Researcher: The target is an acyl-CoA synthetase (AMP-forming)/AMP-acid ligases II protein from Planctomycetota, possibly one domain of it.
Target sequence: MDNKELLDALKKAQLVGSKDEISKEHDQLAHWVSQVAPLLLDSDEHYTTFMNAAGKAMARTSTDATIENINIMRSTVESAIVQLESDG
Starting antibody Fv, heavy then light chain: VH: EVHLLESGGNLVQPGGSLRLSCAASGFTFNKYVMSWVRQAPGKGLEWVSGVSQKGGITDYADAVKGRFTITRDNSKNTLYLQMNSLRAEDTAIYYCAKFLVISSSEDKYSWGQGTLVTVSS VL: DIQMTQSPSSLSASVGDRVTITCQASQDIYDNLAWYQQKPGKAPELRIYDATNLKTGVPSRFSGSGSGTDFTFTISSLQPEDIATYYCQQSNPLKLTFGPGTKVDIK

The two are predicted to dock like this:
């Protein structure tokens, strides 16, 4: 049986992750990471990809690198959603 | 009915090794994060280690990192804890616990009855 | 890492008394908070999940309240069988973090 609660939580987190505050405010990025990480534990690839990009984005070495890694995080959440929908 | 049954607790000397097992039944094992929690005599509850549903993501308390390894075998519904380089402070009852990461269900958390590990010369 | 504290560390009360235990998290954990009862020589048993929800079969004298960082566990009328140590606990994501416990005795 598909996990509807997990899918709903990921979709809510996807909406949070799409906001401009994620790229502009460190505390908003950190909060989003804490929201998403537990939701990806069921997929090693998604979890590892997301957390690696999160670490790089939170380091804020440059504006371009931060945005690039946030977009990787967004794409990873989208991929997890698509996979859950196709499995169920 | 959910059942978690720990085994493998024993008396061992400092520096020794021990492997704990937890046999699970009554729930879909691969949907739950599994963990080990310990309690030293007269002390509080201390998380030791956790493992993701598929076994690929693990985490450890600082006190045991590098010495303990958590694994799971989803085909056998069994959780394991390999404990190496044991110390006197590892003496505790070790509990197997399950939890569902996102849930509003009362089945979110369940515990076994524990297995005693004694590390003594 | 999230740290959990509890107050008091121990208490002694009479049968029928109202007992209140508090738990604080070092950061916002929303309602991700459980309360356990552990009787001497036994494994911990879940009483409250998601901060406020009473597990089926748990007497109605037990209740939980709070959200965010500050949580309260209440026994409205203490009974002899409530002698135990009580722990709060949260999870994130693989890690379970426990409060230090509150020992409740009958005087």
């Amino acid at each position: 049986m598909d996990n509807k609660e997990l899918l709903d939580a990921l979709k809510k987190a996807q909406l949070v992750g799409s906001k401009d505050e994620i790229s502009k405010e460190h505390d908003q990025l950190a909060h989003w990471v804490s929201q998403v990480a537990p939701l990806l534990l069921d997929s090693d690839e998604h979890y590892t990809t997301f957390m690696n990009a999160a670490g790089k984005a939170m380091a804020r070495t440059s504006t371009d690198a931060t945005i690039e890694n946030i977009n990787i995080m967004r794409s990873t959440v989208e991929s997890a959603i698509v996979q859950l929908e196709s499995d169920g | 009915e959910v059942h978690l049954l720990e085994s493998g607790g024993n008396l061992v000397q400092p520096g020794g090794s021990l492997r704990l097992s937890c046999a699970a039944s009554g729930f879909t094992f691969n949907k739950y994060v599994m963990s080990w929690v310990r309690q030293a005599p007269g002390k509080g509850l201390e998380w030791v280690s956790g493992v993701s549903q598929k076994g690929g993501i693990t985490d450890y308390a600082d006190a045991v990192k590098g010495r303990f390894t958590i694994t799971r075998d989803n085909s056998k519904n069994t959780l394991y804890l390999q404990m190496n380089s044991l110390r006197a402070e590892d003496t505790a009852i070790y509990y197997c616990a399950k939890f569902l990461v996102i849930s509003s269900s009362e089945d979110k958390y369940s515990w076994g009855q524990g297995t005693l590990v004694t590390v003594s010369s | 890492d999230i740290q959990m504290t509890q107050s008091p560390s121990s208490l002694s009360a009479s049968v029928g008394d109202r007992v209140t235990i508090t738990c604080q998290a070092s950061q916002d954990i929303y309602d991700n908070l459980a309360w356990y009862q552990q009787k001497p020589g036994k494994a911990p048993e879940l009483r409250i999940y998601d901060a406020t929800n009473l597990k089926t079969g748990v007497p109605s004298r037990f209740s939980g309240s709070g959200s965010g960082t500050d949580f309260t566990f209440t026994i409205s009328s203490l009974q002899p069988e409530d002698i135990a140590t009580y722990y709060c606990q949260q999870s994130n994501p693989l890690k379970l973090t426990f409060g230090p416990g509150t020992k409740v005795d009958i005087k």
All the structures here are computer models, and every verdict on binding is computed from them, not measured. Residues are numbered sequentially along each chain.

Researcher: I need a binder at least as good as the working design, which for now is the starting antibody. Does the variant with asparagine in place of heavy Gln53, in the second heavy CDR loop, clear that bar?

Modeller: No, it is predicted to fall short. Asparagine keeps the same amide group on a shorter side chain, so its reach is reduced. Neither model places this residue confidently against the target, though, so the contacts can't explain the loss. Gln53 stays.

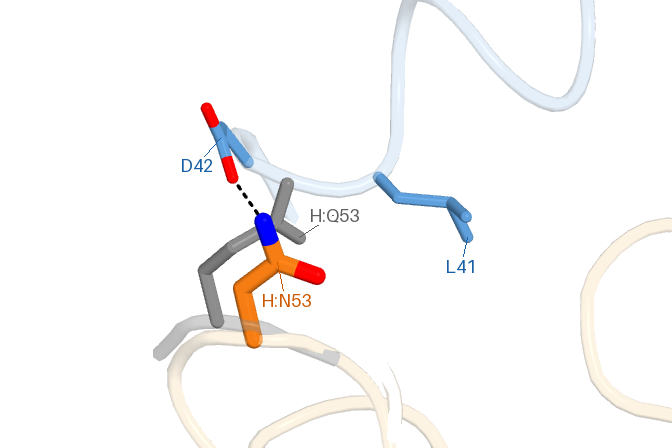
Asparagine (orange) in place of heavy Gln53 (gray), with target Leu41 and Asp42 in blue. Only one of the repeated predictions is pictured each time, with dashes for its possible hydrogen bonds; the description keeps to bonds found in a majority of the models.

Researcher: Suppose two mutations were introduced together: tyrosine in place of heavy Val101, in the third heavy CDR loop, and phenylalanine in place of light Pro93, in the third light one. What would happen to binding?

Modeller: It would probably weaken, according to the prediction. Both mutations swap a compact side chain for a large aromatic one. Again neither position is confidently placed before or after, so the contacts give no reason, and the pair can't be separated here. Val101 and Pro93 remain in the working design.

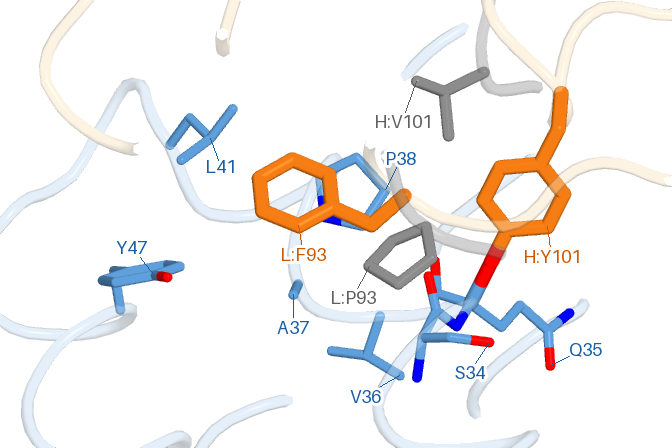
Phenylalanine in place of light Pro93 and tyrosine in place of heavy Val101, the old binder laid onto the new pose, with target Ser34, Gln35, Val36, Ala37, Pro38, Leu41 and Tyr47.

Researcher: Say we engineered isoleucine in place of heavy Val101. Gain, loss, or no real change in binding?

Modeller: No real change is predicted. Isoleucine is valine with one more carbon, still greasy and branched, so a small effect is plausible. The models remain too uncertain at this position to show what either side chain touches. The mutation isn't carried forward.

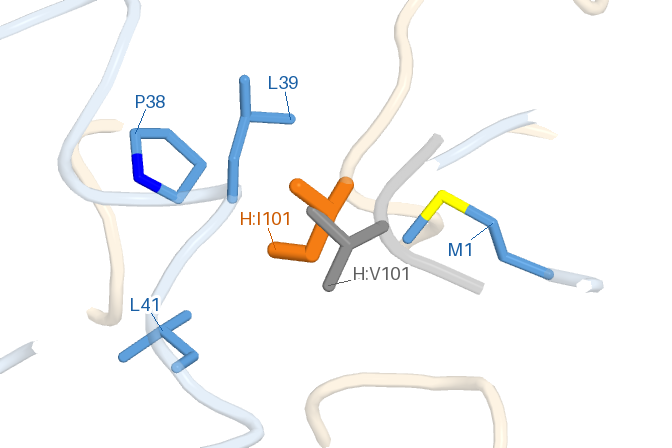
Isoleucine in place of heavy Val101, with target Met1, Pro38, Leu39 and Leu41.

Researcher: Could leucine in place of light Asp28, in the first light CDR loop, weaken the interaction with the target?

Modeller: Unlikely; the prediction is that it strengthens it. Leu28 now rests against target His31. The earlier model gave Asp28 no confident position, so there is no reliable "before" to compare, and the cause of the gain stays open. Leu28 joins the working design.

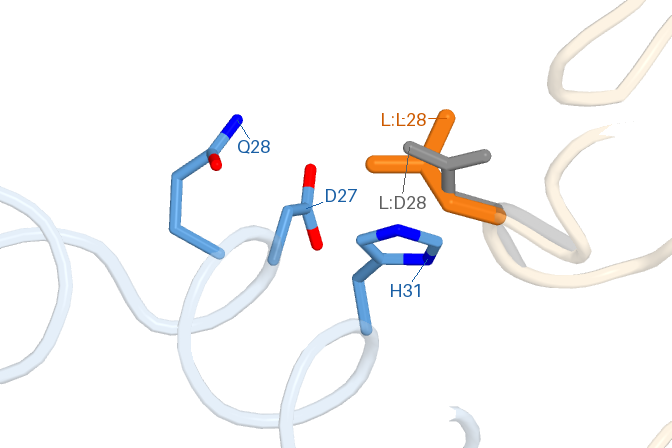
Leucine in place of light Asp28, the old binder laid onto the new pose, with target Asp27, Gln28 and His31.

Researcher: Two residues along the same loop sits light Tyr30. Does the variant with aspartate in place of Tyr30 match the working design or better?

Modeller: Yes, and it surpasses it by a large predicted margin. Tyr30 already lay against target His31. Asp30 keeps that contact and adds a hydrogen bond to the histidine. Elsewhere, the side chain of light Asn92 gains a hydrogen bond to the backbone of target Ser34. A likely reason is that a small acid suits histidine, which is polar and can carry positive charge. Asp30 is carried forward.

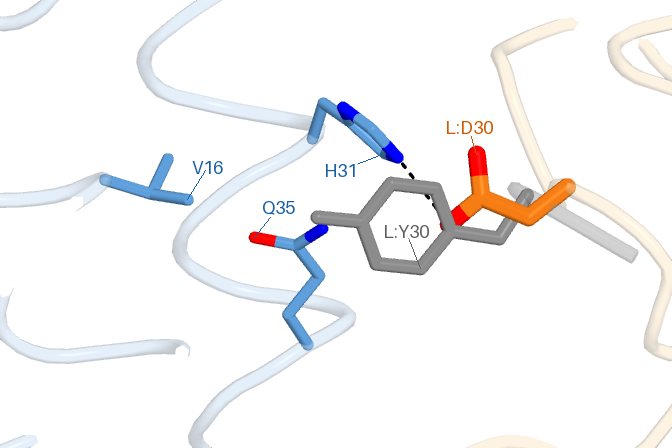
Aspartate in place of light Tyr30, with target Val16, His31 and Gln35.

Researcher: Suppose arginine were introduced in place of heavy Lys31, in the first heavy CDR loop, together with aspartate in place of light Leu28, which restores the starting residue there. What would happen to binding?

Modeller: Probably little change at all, by the model's estimate. Lys31 only grazes target Met1, while Arg31 hydrogen-bonds to that residue's backbone. On the light chain, Asp28 lies against His31 just as Leu28 did. The extra bond brings no visible overall benefit, perhaps because it forms at the edge of the contact area. With two mutations at once, small opposing effects could also be hidden. The working design keeps Lys31 and Leu28.

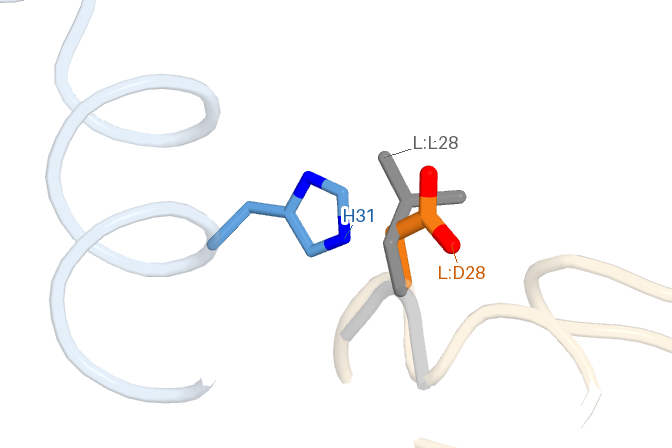
Aspartate in place of light Leu28, one of this variant's two mutations, with target His31.

Researcher: Say we engineered arginine in place of heavy Phe99 and isoleucine in place of heavy Val101, both in the third heavy CDR loop. Gain, loss, or no real change?

Modeller: A gain is predicted. Phe99 had no steady contact with the target, and Arg99 makes only a slight one with Pro38. Val101 touched target Met1 and Pro38; Ile101 touches Pro38 and Leu41 instead. The longer greasy side chain may fit better beside Leu41, but the two mutations arrive together, so neither can claim the gain. Isoleucine alone made no real difference in the starting antibody, a different background. Both are carried forward.

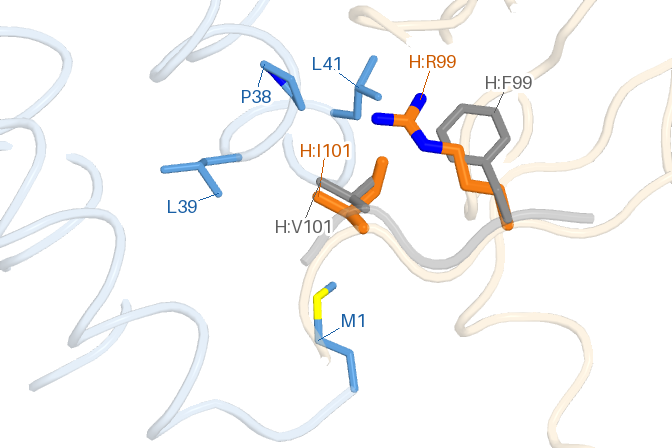
Isoleucine in place of heavy Val101 and arginine in place of heavy Phe99, with target Met1, Pro38, Leu39 and Leu41.

Researcher: Could isoleucine in place of light Leu28, combined with tryptophan in place of light Pro93, weaken the interaction?

Modeller: Yes, it likely weakens it, and the predicted loss is large. Ile28 still rests against His31. Pro93 had touched target Ala37, Pro38, Leu41 and Tyr47; Trp93 keeps the first two but trades the others for Val33 and Ser34. Light Asn92 loses its bond to the Ser34 backbone, and heavy Gln53 loses its contact with Asp42. Tryptophan's bulk may be what disturbs the surroundings, though the pairing leaves that unproven. Leu28 and Pro93 stay.

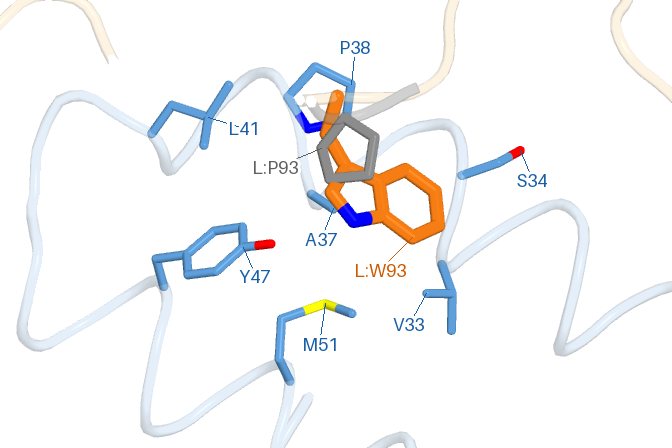
Tryptophan in place of light Pro93, one of this variant's two mutations, with target Val33, Ser34, Ala37, Pro38, Leu41, Tyr47 and Met51.

Researcher: I still need a binder at least as good as the working design. Does glutamate in place of light Asn92, with leucine in place of light Pro93, clear that bar?

Modeller: No, it falls well short in the prediction. Asn92 touches Ser34 and bonds to its backbone; Glu92 has no steady contact at all. Leu93 stays on Ala37 and Pro38 but leaves Leu41 and Tyr47. Heavy Gln53 picks up Leu41, while heavy Ser52 loses it, heavy Ile57 leaves Asp44 and light Leu28 leaves His31. Losing a neutral polar partner for Ser34 may contribute, but this variant can't divide the blame. Neither mutation is kept.

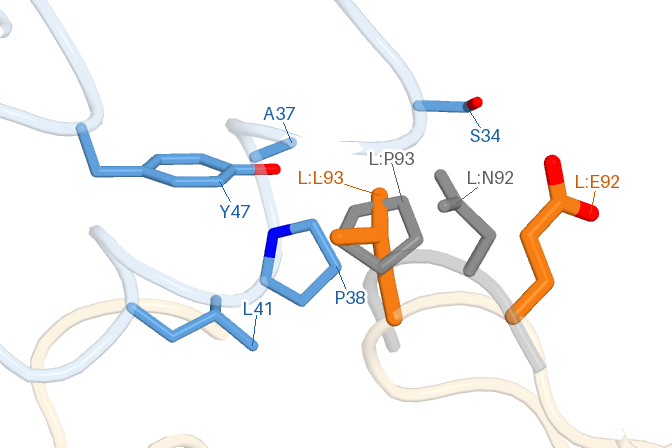
Leucine in place of light Pro93 and glutamate in place of light Asn92, with target Ser34, Ala37, Pro38, Leu41 and Tyr47.

Researcher: Suppose phenylalanine replaced heavy Ile57, in the second heavy CDR loop, and arginine replaced light Lys95, in the third light one. What would happen to binding?

Modeller: It would probably weaken, with a large predicted drop. Ile57 reaches target Leu41, Asp44 and Tyr47; Phe57 holds the last two but loses Leu41. Heavy Lys54 gains a contact with Asp42, which doesn't make up the difference. Position 95 has no steady contact with either residue. Phenylalanine's flat, larger ring may fit poorly beside Leu41, although the variant doesn't isolate it. Ile57 and Lys95 stay.

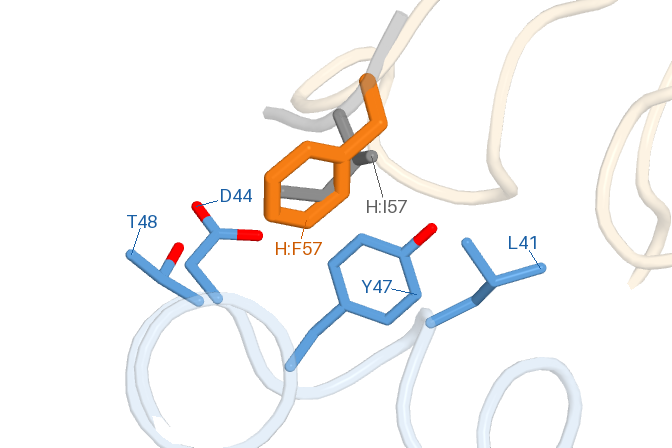
Phenylalanine in place of heavy Ile57, one of this variant's two mutations, with target Leu41, Asp44, Tyr47 and Thr48.

Researcher: Say we engineered phenylalanine in place of light Pro93 as the only mutation. Gain, loss, or no real change?

Modeller: Loss, and a large one by prediction. Phe93 keeps Ala37 and Pro38, but swaps Leu41 and Tyr47 for Val33 and Met51. Its neighbours suffer too: light Asn92 loses both its contact with Ser34 and its backbone bond there, and heavy Ile101 loses Leu41. The ring is probably too large for the space proline fills. Here position 93 is tested alone, so the loss belongs to this mutation. Pro93 stays.

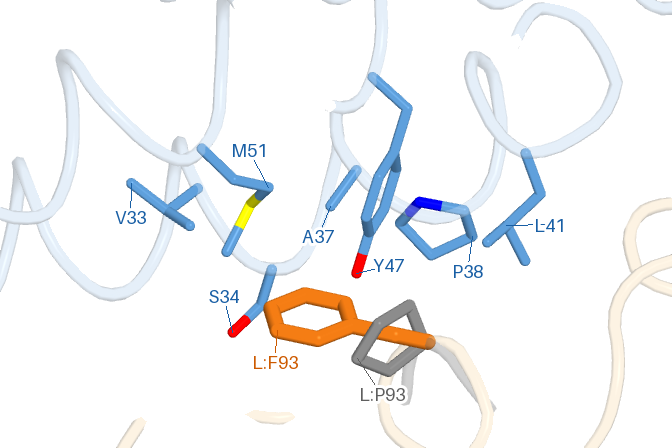
Phenylalanine in place of light Pro93, with target Val33, Ser34, Ala37, Pro38, Leu41, Tyr47 and Met51.

Researcher: Could phenylalanine in place of light Leu94, the next residue along, weaken the interaction?

Modeller: Yes, it likely weakens it, a plain predicted loss. Phe94 still touches Leu41, as Leu94 did. The damage shows next door: Asn92 loses its bond to the Ser34 backbone, and Pro93 loses Leu41. The larger ring may be crowding its neighbours. Leu94 stays.

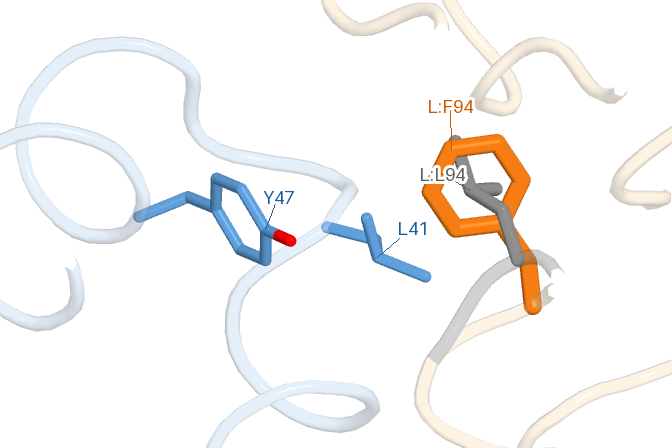
Phenylalanine in place of light Leu94, with target Leu41 and Tyr47.

Researcher: Does the variant with leucine in place of light Pro93, this time without a change at Asn92, at least equal the working design?

Modeller: No, it falls far short in the prediction. Leu93 again keeps Ala37 and Pro38 and loses Leu41 and Tyr47. Heavy Gln53 gains Leu41 as heavy Ser52 loses it. Light Leu28 no longer touches His31, and light Asp30 loses its hydrogen bond to that residue. Greasiness alone evidently isn't enough; leucine's longer, more flexible side chain may not settle where proline does. This mutation is enough for a large predicted loss without Glu92. Pro93 stays.

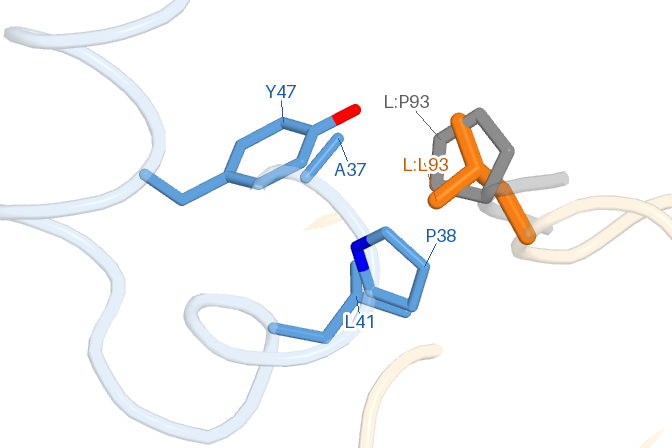
Leucine in place of light Pro93, with target Ala37, Pro38, Leu41 and Tyr47.

Researcher: Suppose tyrosine were introduced in place of heavy Ile101. What would happen to binding?

Modeller: It would probably weaken, and by a large predicted amount. Ile101 touches Pro38 and Leu41; Tyr101 keeps only Pro38. Tyrosine is bulkier and carries a polar hydroxyl, which probably suits this greasy spot less well. Ile101 stays.

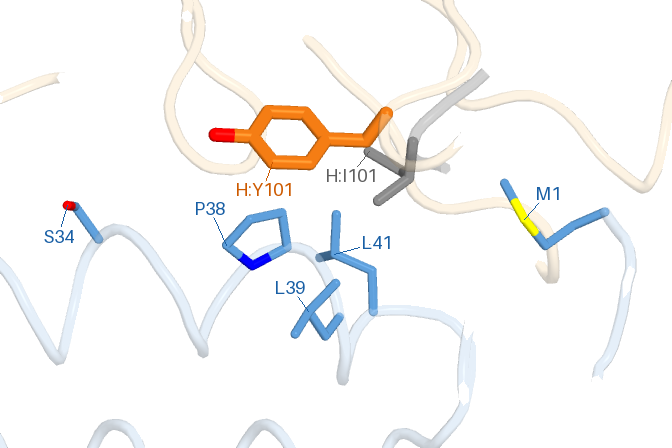
Tyrosine in place of heavy Ile101, with target Met1, Ser34, Pro38, Leu39 and Leu41.

Researcher: Say we engineered glycine in place of light Pro93. Gain, loss, or no real change?

Modeller: Loss, plain but not among the large ones, again by prediction. Gly93 only grazes Pro38 and Leu41 and no longer reaches Ala37 or Tyr47. Asn92 also loses its bond to the Ser34 backbone. With no side chain, glycine probably leaves the space underfilled. Pro93 stays.

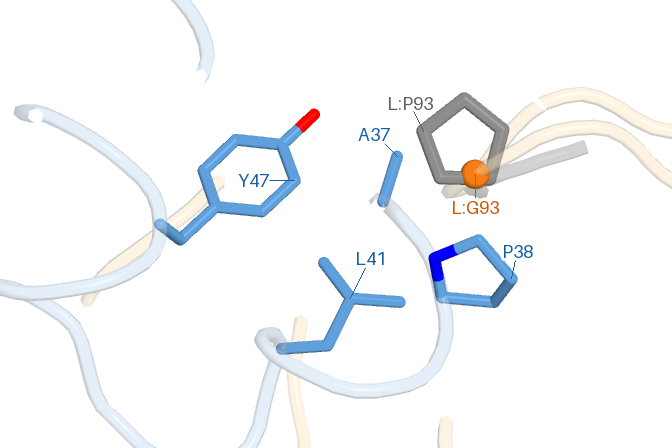
Glycine in place of light Pro93, with target Ala37, Pro38, Leu41 and Tyr47.

Researcher: Could tryptophan in place of both heavy Lys31 and heavy Ile57 weaken the interaction?

Modeller: Yes, it likely weakens it, with a large predicted loss. Lys31 barely met Met1, whereas Ile57 touched Leu41, Asp44 and Tyr47. With both tryptophans, the model no longer places either residue confidently, so there are no new contacts to read. Two such bulky side chains may not be accommodated, but their shares can't be separated. Lys31 and Ile57 stay.

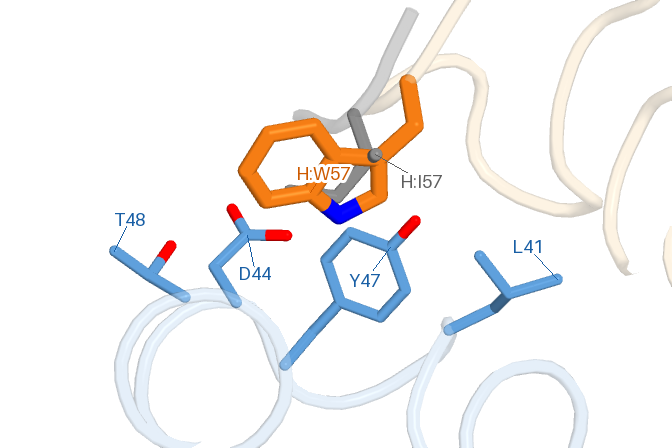
Tryptophan in place of heavy Ile57, one of this variant's two mutations, with target Leu41, Asp44, Tyr47 and Thr48.

Researcher: Which design does that leave as the best overall?

Modeller: The one carrying four mutations: leucine in place of light Asp28, aspartate in place of light Tyr30, arginine in place of heavy Phe99 and isoleucine in place of heavy Val101. Its predicted binding is far better than the starting antibody's, and its modelled interface is confident.
Final design, heavy then light chain: VH: EVHLLESGGNLVQPGGSLRLSCAASGFTFNKYVMSWVRQAPGKGLEWVSGVSQKGGITDYADAVKGRFTITRDNSKNTLYLQMNSLRAEDTAIYYCAKRLIISSSEDKYSWGQGTLVTVSS VL: DIQMTQSPSSLSASVGDRVTITCQASQLIDDNLAWYQQKPGKAPELRIYDATNLKTGVPSRFSGSGSGTDFTFTISSLQPEDIATYYCQQSNPLKLTFGPGTKVDIK

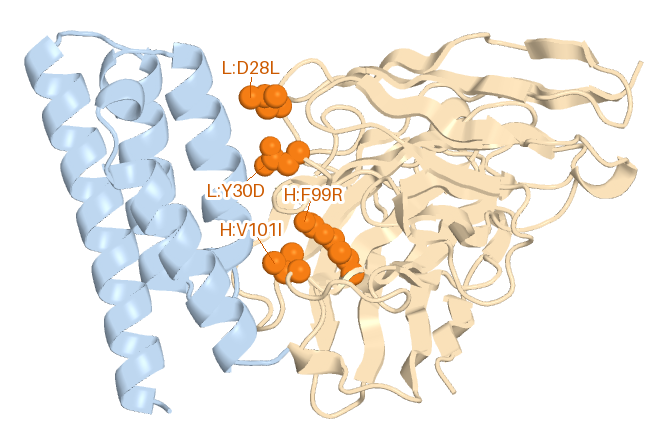
The whole final complex, target pale blue and binder pale orange, with the side chains that differ from the start as orange spheres.

Researcher: What does this target want from a binder?

Modeller: The predictions favor compact, greasy side chains around target Pro38, Leu41 and Tyr47, with polar ones beside them at His31 and Ser34.

Light Pro93 is the clearest case. Phenylalanine, leucine and glycine each lose when tested alone, and tryptophan loses in a pair, so both extra bulk and an empty space are best avoided. Light Leu94 is favored over phenylalanine. At heavy 101, isoleucine is strongly favored over tyrosine; its edge over valine is unproven, since it gained only alongside Arg99. Heavy Ile57 looks worth keeping, though phenylalanine and tryptophan were each tried there with a second mutation.

On the polar side, light Asp30 is strongly favored over tyrosine, with its hydrogen bond to His31. Light Asn92 bonds to the Ser34 backbone, and glutamate loses that bond, but only in a variant that also changed Pro93. Light 28 is less settled: leucine helped at first, yet aspartate, paired with Arg31, later did about as well.

Other contacts are modelled but less tested. Heavy Ile102 touches Met1, Glu5, Leu6 and Leu39, heavy Lys54 bonds to the Asp42 backbone, and light Gln27 bonds to Ser34; none of them was varied. Heavy Gln53, which rests on Asp42, was favored over asparagine only in the uncertain starting model.